Client: The target is the desulfoferrodoxin ferrous iron-binding domain-containing protein from Methermicoccus shengliensis.

Target sequence: MVDAVLKKVNRPTGELNDFQKKHIPVIDAPERVRADEAFEVSVTVGEWVKHPNELGHFIEWIELYCGDVLLTRADLGPVLADPKVVFRIRLDESGTLRAVAKCNLHGVWESTKEIAVE

Starting antibody Fv, heavy (HC) and light (LC) chains each numbered sequentially: VH: QVQLQQSGAELVKPGASVKISCKASGVSITDHTINWVKQRPGKGLEWIGQILAKRDLKNYNGKFKGKATLTADKSSSTAYMQLSSLSSEDSAVYFCARSYYSDDITYLDYWGQGTSVTVSS VL: DIQMTQTTSSLSASLGDRVTISCRASQDIDKFLNWYQQKPDGTVKLLIYYTDKLHSGVPSRFSGSGSGTDYSLTISNLEQEDIATYFCQQQYKSPYTFGGGTKLEIK

The predicted pose of the binder on its target:
């Protein structure tokens, strides 16, 4: 039986355990931005509890969406790239930022943050 | 039964090269890194580097870059370390060891028996 | 590189004693610290991973603790089979360095 963590996009809520804290992406972005004006969004995996970063156990990639629209993606090499990425984007309407990250051993993890566009 | 079997002791002259093998049985080496560790007499352990055969990726301790070359043969489940330009400082026991990826940390769960290399004139 | 220091290179103790072996990192390693045992015949095996987690099959008289830069391995109720050299290793940042080892003898 394949572990349930591998069979879904993991979206834990409430009080998180250490395993969840290691994997959940953390979005740092402004609460409001101006339409069509560029701003920065950072996404970190392992912000609360450090995730391993080794040849055989690491974060493979981080994606950033607004709603269903993929905005950008960073592919990470093991060891030499820490799982923190700063994306420079612009938006024309309010929505839900979704950060999605993959651990090569423990599946795909998602968090969200609402953002208002003026 | 998982085992890492290393090749036998080597007596070599300065300036020569030697290639040590580490054959895995009971498990494939393709999905786990194989690490190499040096132990000089009366000294501690030095991490040399590691190889992940599945992706042909290597990660060396900078101290051993140029000294050690890591390779692997997936079909025979064997990892190799070649040591070049040997000097007396290279006389040591060399271990191979397999990484295990726990949820919290990676550790070395299976170790080979060690291969003694003696460099003498 | 992160330097791992075991200041005590050799330690003598009696059967039944409680022994503590120290390991210091040159920087914070966030509990990414493992302990290995090397028996006199040269064989090496894992005792403790992630500072304080006991590896399967290791007797409960072994325990680990620490945080930041300072870590320790404790053996309570020392037994003859505990004659060995003990190494710490950090797994925080490559190269994954070891301490110099602490050789434990029973007097």
């Amino acid at each position: 039986m394949v572990d349930a963590v591998l069979k879904k996009v993991n979206r834990p809520t409430g009080e998180l355990n250490d395993f969840q804290k290691k994997h959940i992406p953390v979005i740092d972005a402004p609460e409001r931005v101006r339409a069509d004006e560029a701003f920065e969004v950072s996404v970190t995996v392992g912000e609360w509890v450090k995730h391993p970063n080794e040849l055989g156990h690491f974060i493979e990639w981080i994606e950033l969406y607004c709603g269903d629209v993929l905005l950008t993606r960073a592919d990470l090499g093991p060891v030499l790239a820490d799982p923190k990425v700063v994306f420079r984007i612009r938006l024309d309407e309010s929505g839900t930022l979704r950060a999605v990250a993959k651990c090569n051993l423990h599946g795909v993890w998602e968090s969200t943050k609402e953002i208002a566009v003026e | 039964q998982v085992q890492l079997q290393q090749s036998g002791a080597e007596l070599v002259k300065p300036g020569a090269s030697v290639k040590i093998s580490c054959k895995a049985s009971g498990v494939s080496i393709t999905d786990h890194t194989i690490n190499w560790v040096k132990q000089r007499p009366g000294k501690g352990l030095e991490w040399i580097g590691q190889i992940l055969a599945k992706r042909d990726l290597k990660n060396y301790n900078g101290k051993f870059k140029g000294k050690a070359t890591l390779t692997a043969d997936k079909s025979s489940s064997t990892a190799y370390m070649q040591l070049s330009s040997l000097s007396s400082e290279d006389s040591a026991v060399y271990f191979c060891a397999r990484s295990y990826y726990s949820d919290d940390i990676t550790y070395l769960d299976y170790w080979g028996q060690g291969t003694s290399v003696t460099v003498s004139s | 590189d992160i330097q791992m220091t075991q200041t005590t290179s050799s330690l003598s103790a009696s059967l039944g004693d409680r022994v503590t072996i120290s390991c210091r990192a040159s920087q914070d390693i966030d509990k990414f610290l493992n302990w290995y045992q090397q028996k006199p015949d040269g064989t090496v095996k894992l005792l403790i991973y992630y500072t304080d987690k006991l590896h399967s099959g290791v007797p409960s008289r072994f325990s680990g603790s620490g945080s930041g830069t300072d870590y320790s391995l404790t053996i309570s109720n020392l037994e003859q089979e505990d004659i060995a050299t003990y190494f710490c290793q950090q797994q925080y940042k490559s190269p994954y360095t070891f301490g110099g080892g602490t050789k434990l003898e029973i007097k």

Consultant: Every structure and effect here is a prediction, and none rests on a binding measurement.

Client: The first round combines HC D103Q, HC D104G and LC F32W. D103 meets target F19 and hydrogen-bonds to K22 and H106, D104 forms a salt bridge with K22, and F32 lies against K50 and P52.

Consultant: The combination is predicted to be damaging, leaving no reliable pose. Removing both acids near target K22 may contribute.

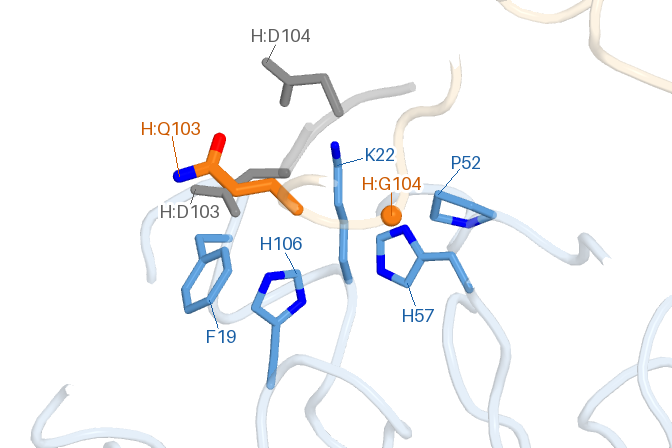
HC D103Q and D104G, overlaid on the earlier pose near target F19, K22 and H106, with old side chains gray, new ones orange and target residues blue. Dashes in these pictures mark polar contacts in a single prediction; some don't hold up in repeat predictions, and the text doesn't count them.

Client: What about HC R55K with LC F32D? R55 only grazes target F58.

Consultant: This pair is predicted to be damaging, and its placement is uncertain. Aspartate could complement target K50, but it offers P52 little nonpolar surface.

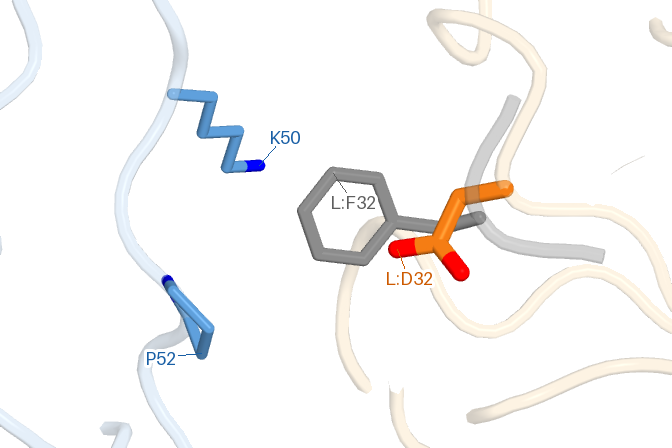
LC F32D beside target K50 and P52.

Client: And LC F32Y alone, at that same K50 and P52 contact?

Consultant: Even this is predicted to be damaging, with no dependable docking. The only addition is a hydroxyl, so the site may lack room or a polar partner for it.

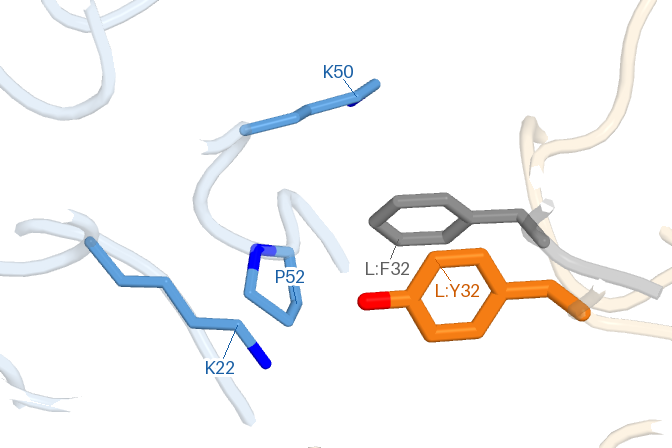
LC F32Y with target K22, K50 and P52.

Client: Next are HC N59L and Y101Q. N59 rests on target L55, and Y101 on G56, H57 and L105.

Consultant: Together they are predicted to be damaging, and the complex is unresolved. Glutamine may cover that patch less well than a ring, though N59L could also be responsible.

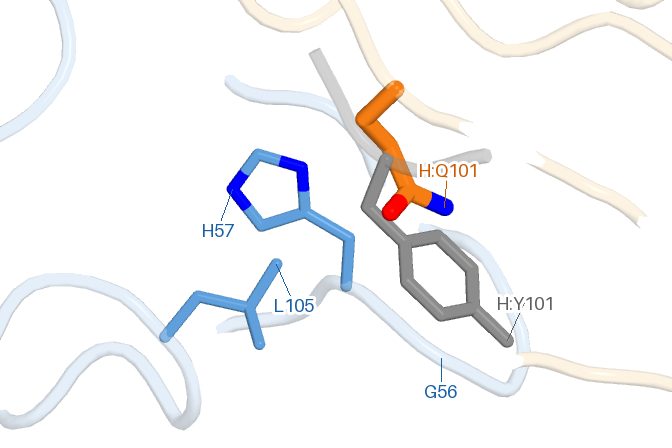
HC Y101Q near target G56, H57 and L105.

Client: How do HC R55S and LC Y50L fare? R55 brushes target F58, and Y50 brushes K22 and V49.

Consultant: They are predicted to be damaging, with no convincing pose. Such faint original contacts do not explain why.

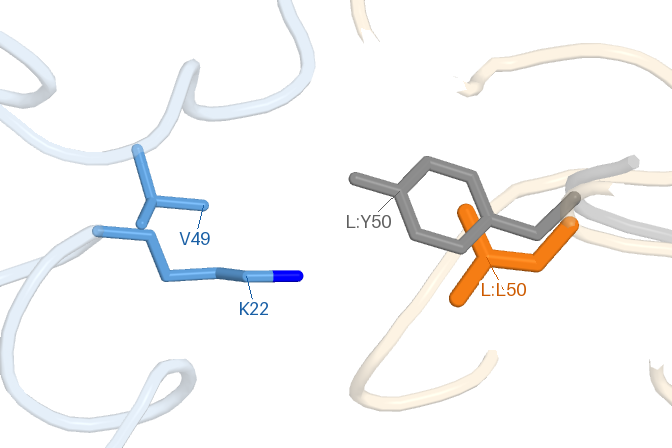
LC Y50L near target K22 and V49.

Client: Suppose HC D103R joins LC F32I and Y50P, changing the contacts with target F19, K22, H106, K50, P52 and V49.

Consultant: That is predicted to be damaging, and the Fv finds no clear position. Arginine may repel target K22, while both LC edits remove aromatic surface.

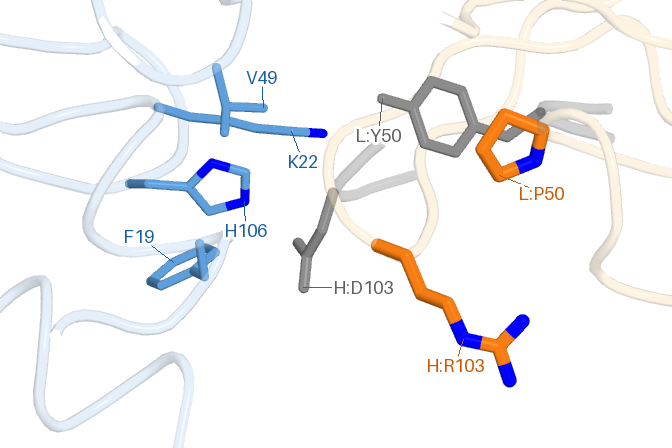
HC D103R and LC Y50P among target F19, K22, V49 and H106.

Client: What does LC D30Y do? The aspartate hardly reaches target K50.

Consultant: It is predicted to be strongly advantageous and becomes the current lead. Y30 settles against K50, probably because a ring suits the lysine's long hydrocarbon stem. LC Q91 and Y96 gain hydrogen bonds to target E54, while HC T106 loses its own and LC Y92 leaves K50.

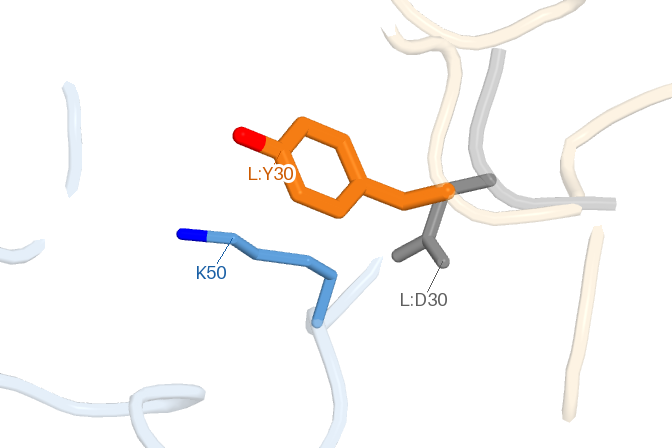
LC D30Y beside target K50.

Client: On that lead, take HC T106S and LC K93R. T106 lies against target E54, and K93 has no lasting contact.

Consultant: The pair is predicted to be advantageous and is carried forward. S106 hydrogen-bonds to E54, and R93 forms a salt bridge with target D82, perhaps through arginine's longer reach. HC D103 gains packing on target H106, although HC Y101 leaves L105 and LC Q91 and Y96 lose their E54 bonds. Neither edit can take sole credit.

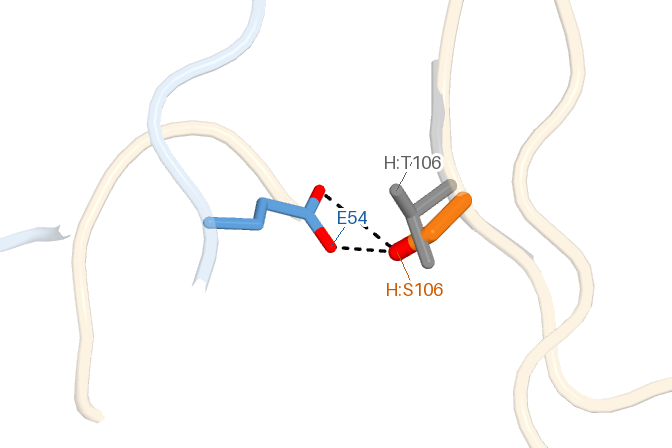
HC T106S beside target E54.

Client: Now consider HC D103Q, HC D104Y and LC Y30E. The acids engage target F19, K22 and H106, and Y30 covers K50.

Consultant: These are predicted to be severely damaging, without a trustworthy pose. Giving up both the charge pairing at K22 and the ring at K50 is a plausible cause.

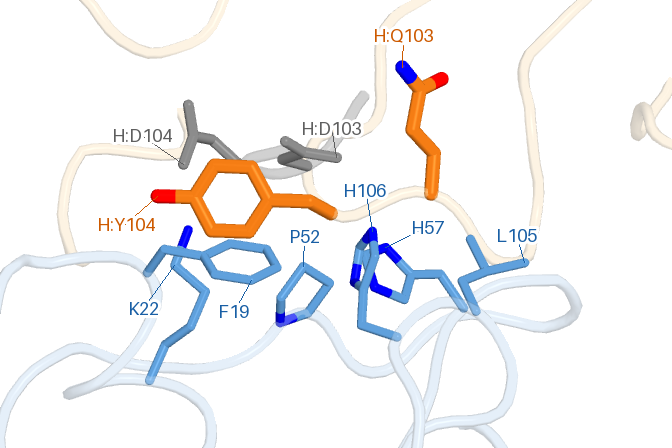
HC D103Q and D104Y, overlaid on the earlier pose near target F19, K22 and H106.

Client: What of HC D103W with LC F32S and Y96L? D103 and F32 hold the contacts described, while Y96 skims target N53, E54 and V79.

Consultant: The set is predicted to be very damaging, and no firm arrangement emerges. Tryptophan may crowd its site, and serine is probably too small to cover target P52.

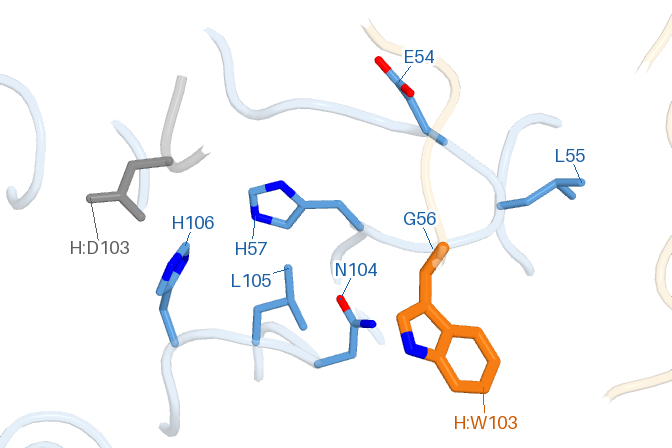
HC D103W, overlaid on the earlier pose near target H57, L105 and H106.

Client: Another round has HC T33D, HC D103P and LC Y96W. T33 leans on target L55, D103 meets F19, K22 and H106, and Y96 makes only glancing contacts.

Consultant: This trio is predicted to be advantageous and becomes the current lead. P103 fits against F19 and H106 without the old hydrogen bonds, W96 packs against E54, and D33 scarcely touches L55. LC Q91 regains its E54 bond, while HC S106 trades its bond for packing. Proline may stiffen the loop and tryptophan add surface, but their shares cannot be separated.

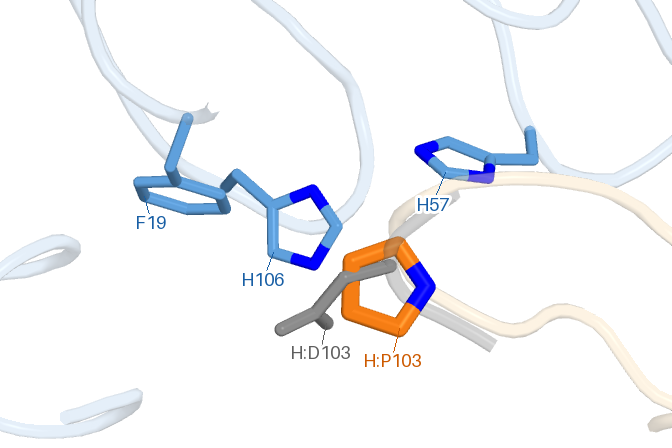
HC D103P with target F19, H57 and H106.

Client: Then how about HC L57I, HC S106W and LC S94R? L57 contacts target L55, S106 contacts E54, and S94 just reaches V79.

Consultant: They are predicted to be highly damaging, leaving the docking in doubt. One possibility is that tryptophan overfills the space beside E54.

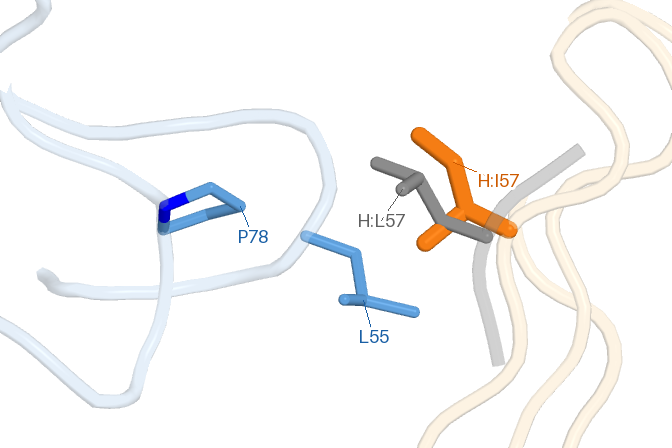
HC L57I, overlaid on the earlier pose near target L55 and P78.

Client: Consider HC Y101H, HC P103E and LC Y30W. Y101 lies along target E54, G56 and H57, bonding to the G56 backbone. P103 meets F19 and H106, and Y30 meets K50.

Consultant: The change is predicted to be strongly damaging. H101 keeps G56 and H57 but loses E54 and the hydrogen bond. E103 keeps F19 and makes a backbone hydrogen bond with K22, but leaves H106. W30 still covers K50, and LC Q91 loses its E54 bond. Thinner contact along the HC loop may be the cost.

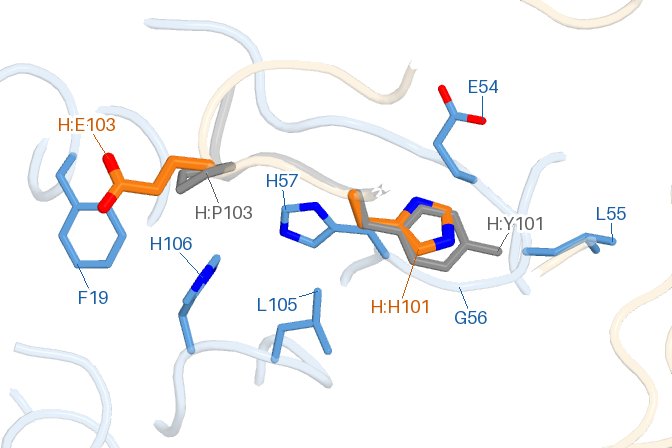
HC Y101H and P103E with target F19, E54, G56, H57 and H106.

Client: What happens with LC F32D, Y50M and Y92W? F32 and Y92 share target K50, F32 also meets P52, and Y50 grazes V49.

Consultant: That is predicted to be severely damaging, with no credible pose. Reshaping the aromatic cluster around K50 is a likely reason.

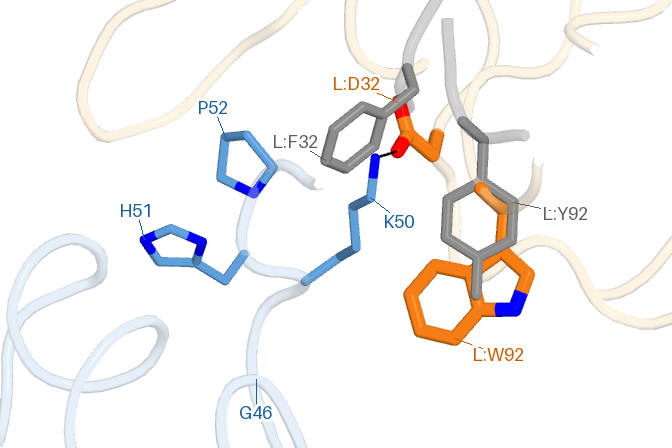
LC F32D and Y92W near target K50 and P52.

Client: And HC R55K with LC F32L? R55 now has no stable contact, and F32 still meets target K50 and P52.

Consultant: The pair is predicted to be damaging. K55 also makes no stable contact, L32 loses P52 and only brushes K50, and HC Y101 slips off target E54. Leucine apparently cannot replace the flat ring, though the edit is not isolated.

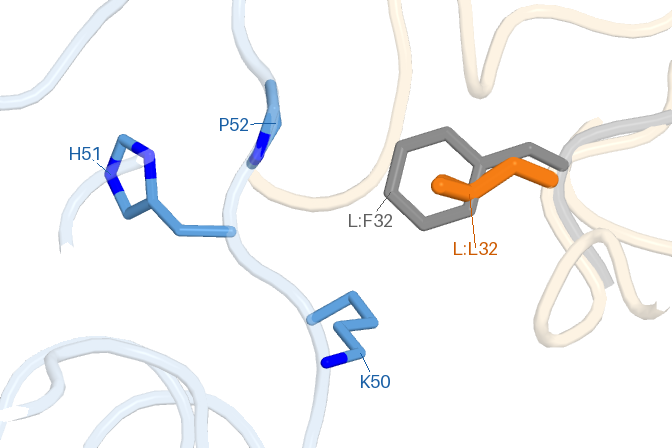
LC F32L with target K50, H51 and P52.

Client: Take HC P103E and S106T. P103 rests on target F19 and H106, and S106 on E54.

Consultant: These are predicted to be very damaging. T106 keeps the E54 packing and adds a hydrogen bond. E103 makes a backbone hydrogen bond with K22 but loses both rings, and the new bonds seemingly fail to compensate.

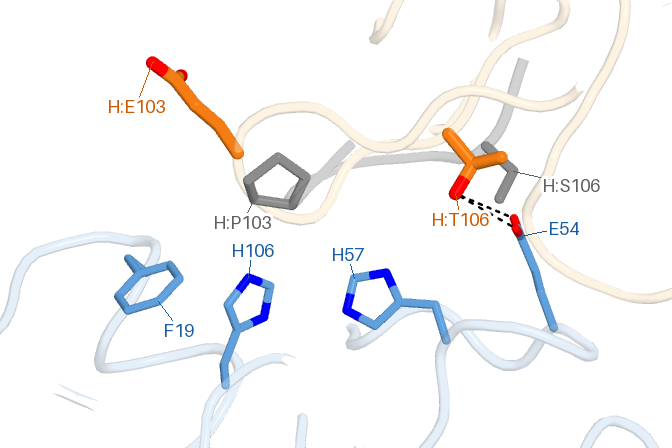
HC P103E and S106T with target F19, E54 and H106.

Client: Which design comes out best?

Consultant: The lead from round eleven, carrying HC T33D, D103P and T106S with LC D30Y, K93R and Y96W. It is predicted to be far better than the start, with a confidently modelled interface.

Its sequence is: VH: QVQLQQSGAELVKPGASVKISCKASGVSITDHDINWVKQRPGKGLEWIGQILAKRDLKNYNGKFKGKATLTADKSSSTAYMQLSSLSSEDSAVYFCARSYYSPDISYLDYWGQGTSVTVSS VL: DIQMTQTTSSLSASLGDRVTISCRASQDIYKFLNWYQQKPDGTVKLLIYYTDKLHSGVPSRFSGSGSGTDYSLTISNLEQEDIATYFCQQQYRSPWTFGGGTKLEIK

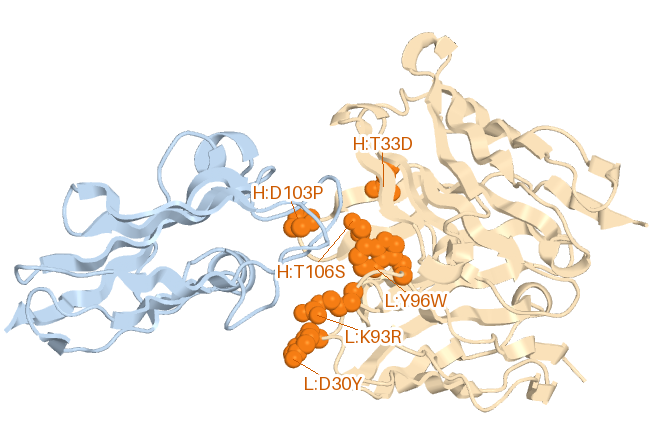
The final complex, with the target pale blue, the binder pale orange and side chains that differ from the start as orange spheres.

Client: So what does this target want from a binder?

Consultant: The predictions favor aromatic rings around target K50, from LC Y30, F32 and Y92, with F32 also covering P52. Target L55 sits against HC Q50, L52, L57 and N59. Target E54 takes packing from LC W96 and small HC S106, plus a hydrogen bond from LC Q91. HC Y101 spans target E54, G56 and H57, and compact HC P103 meets F19 and H106. Charge pairs join HC D104 to target K22 and LC R93 to target D82.

They disfavor replacing LC F32, even with tyrosine, and an acid at LC 30. Long or bulky residues at HC 103, tryptophan at HC 106, and loss of HC Y101 or D104 also look unfavorable, although those edits only appear in combinations.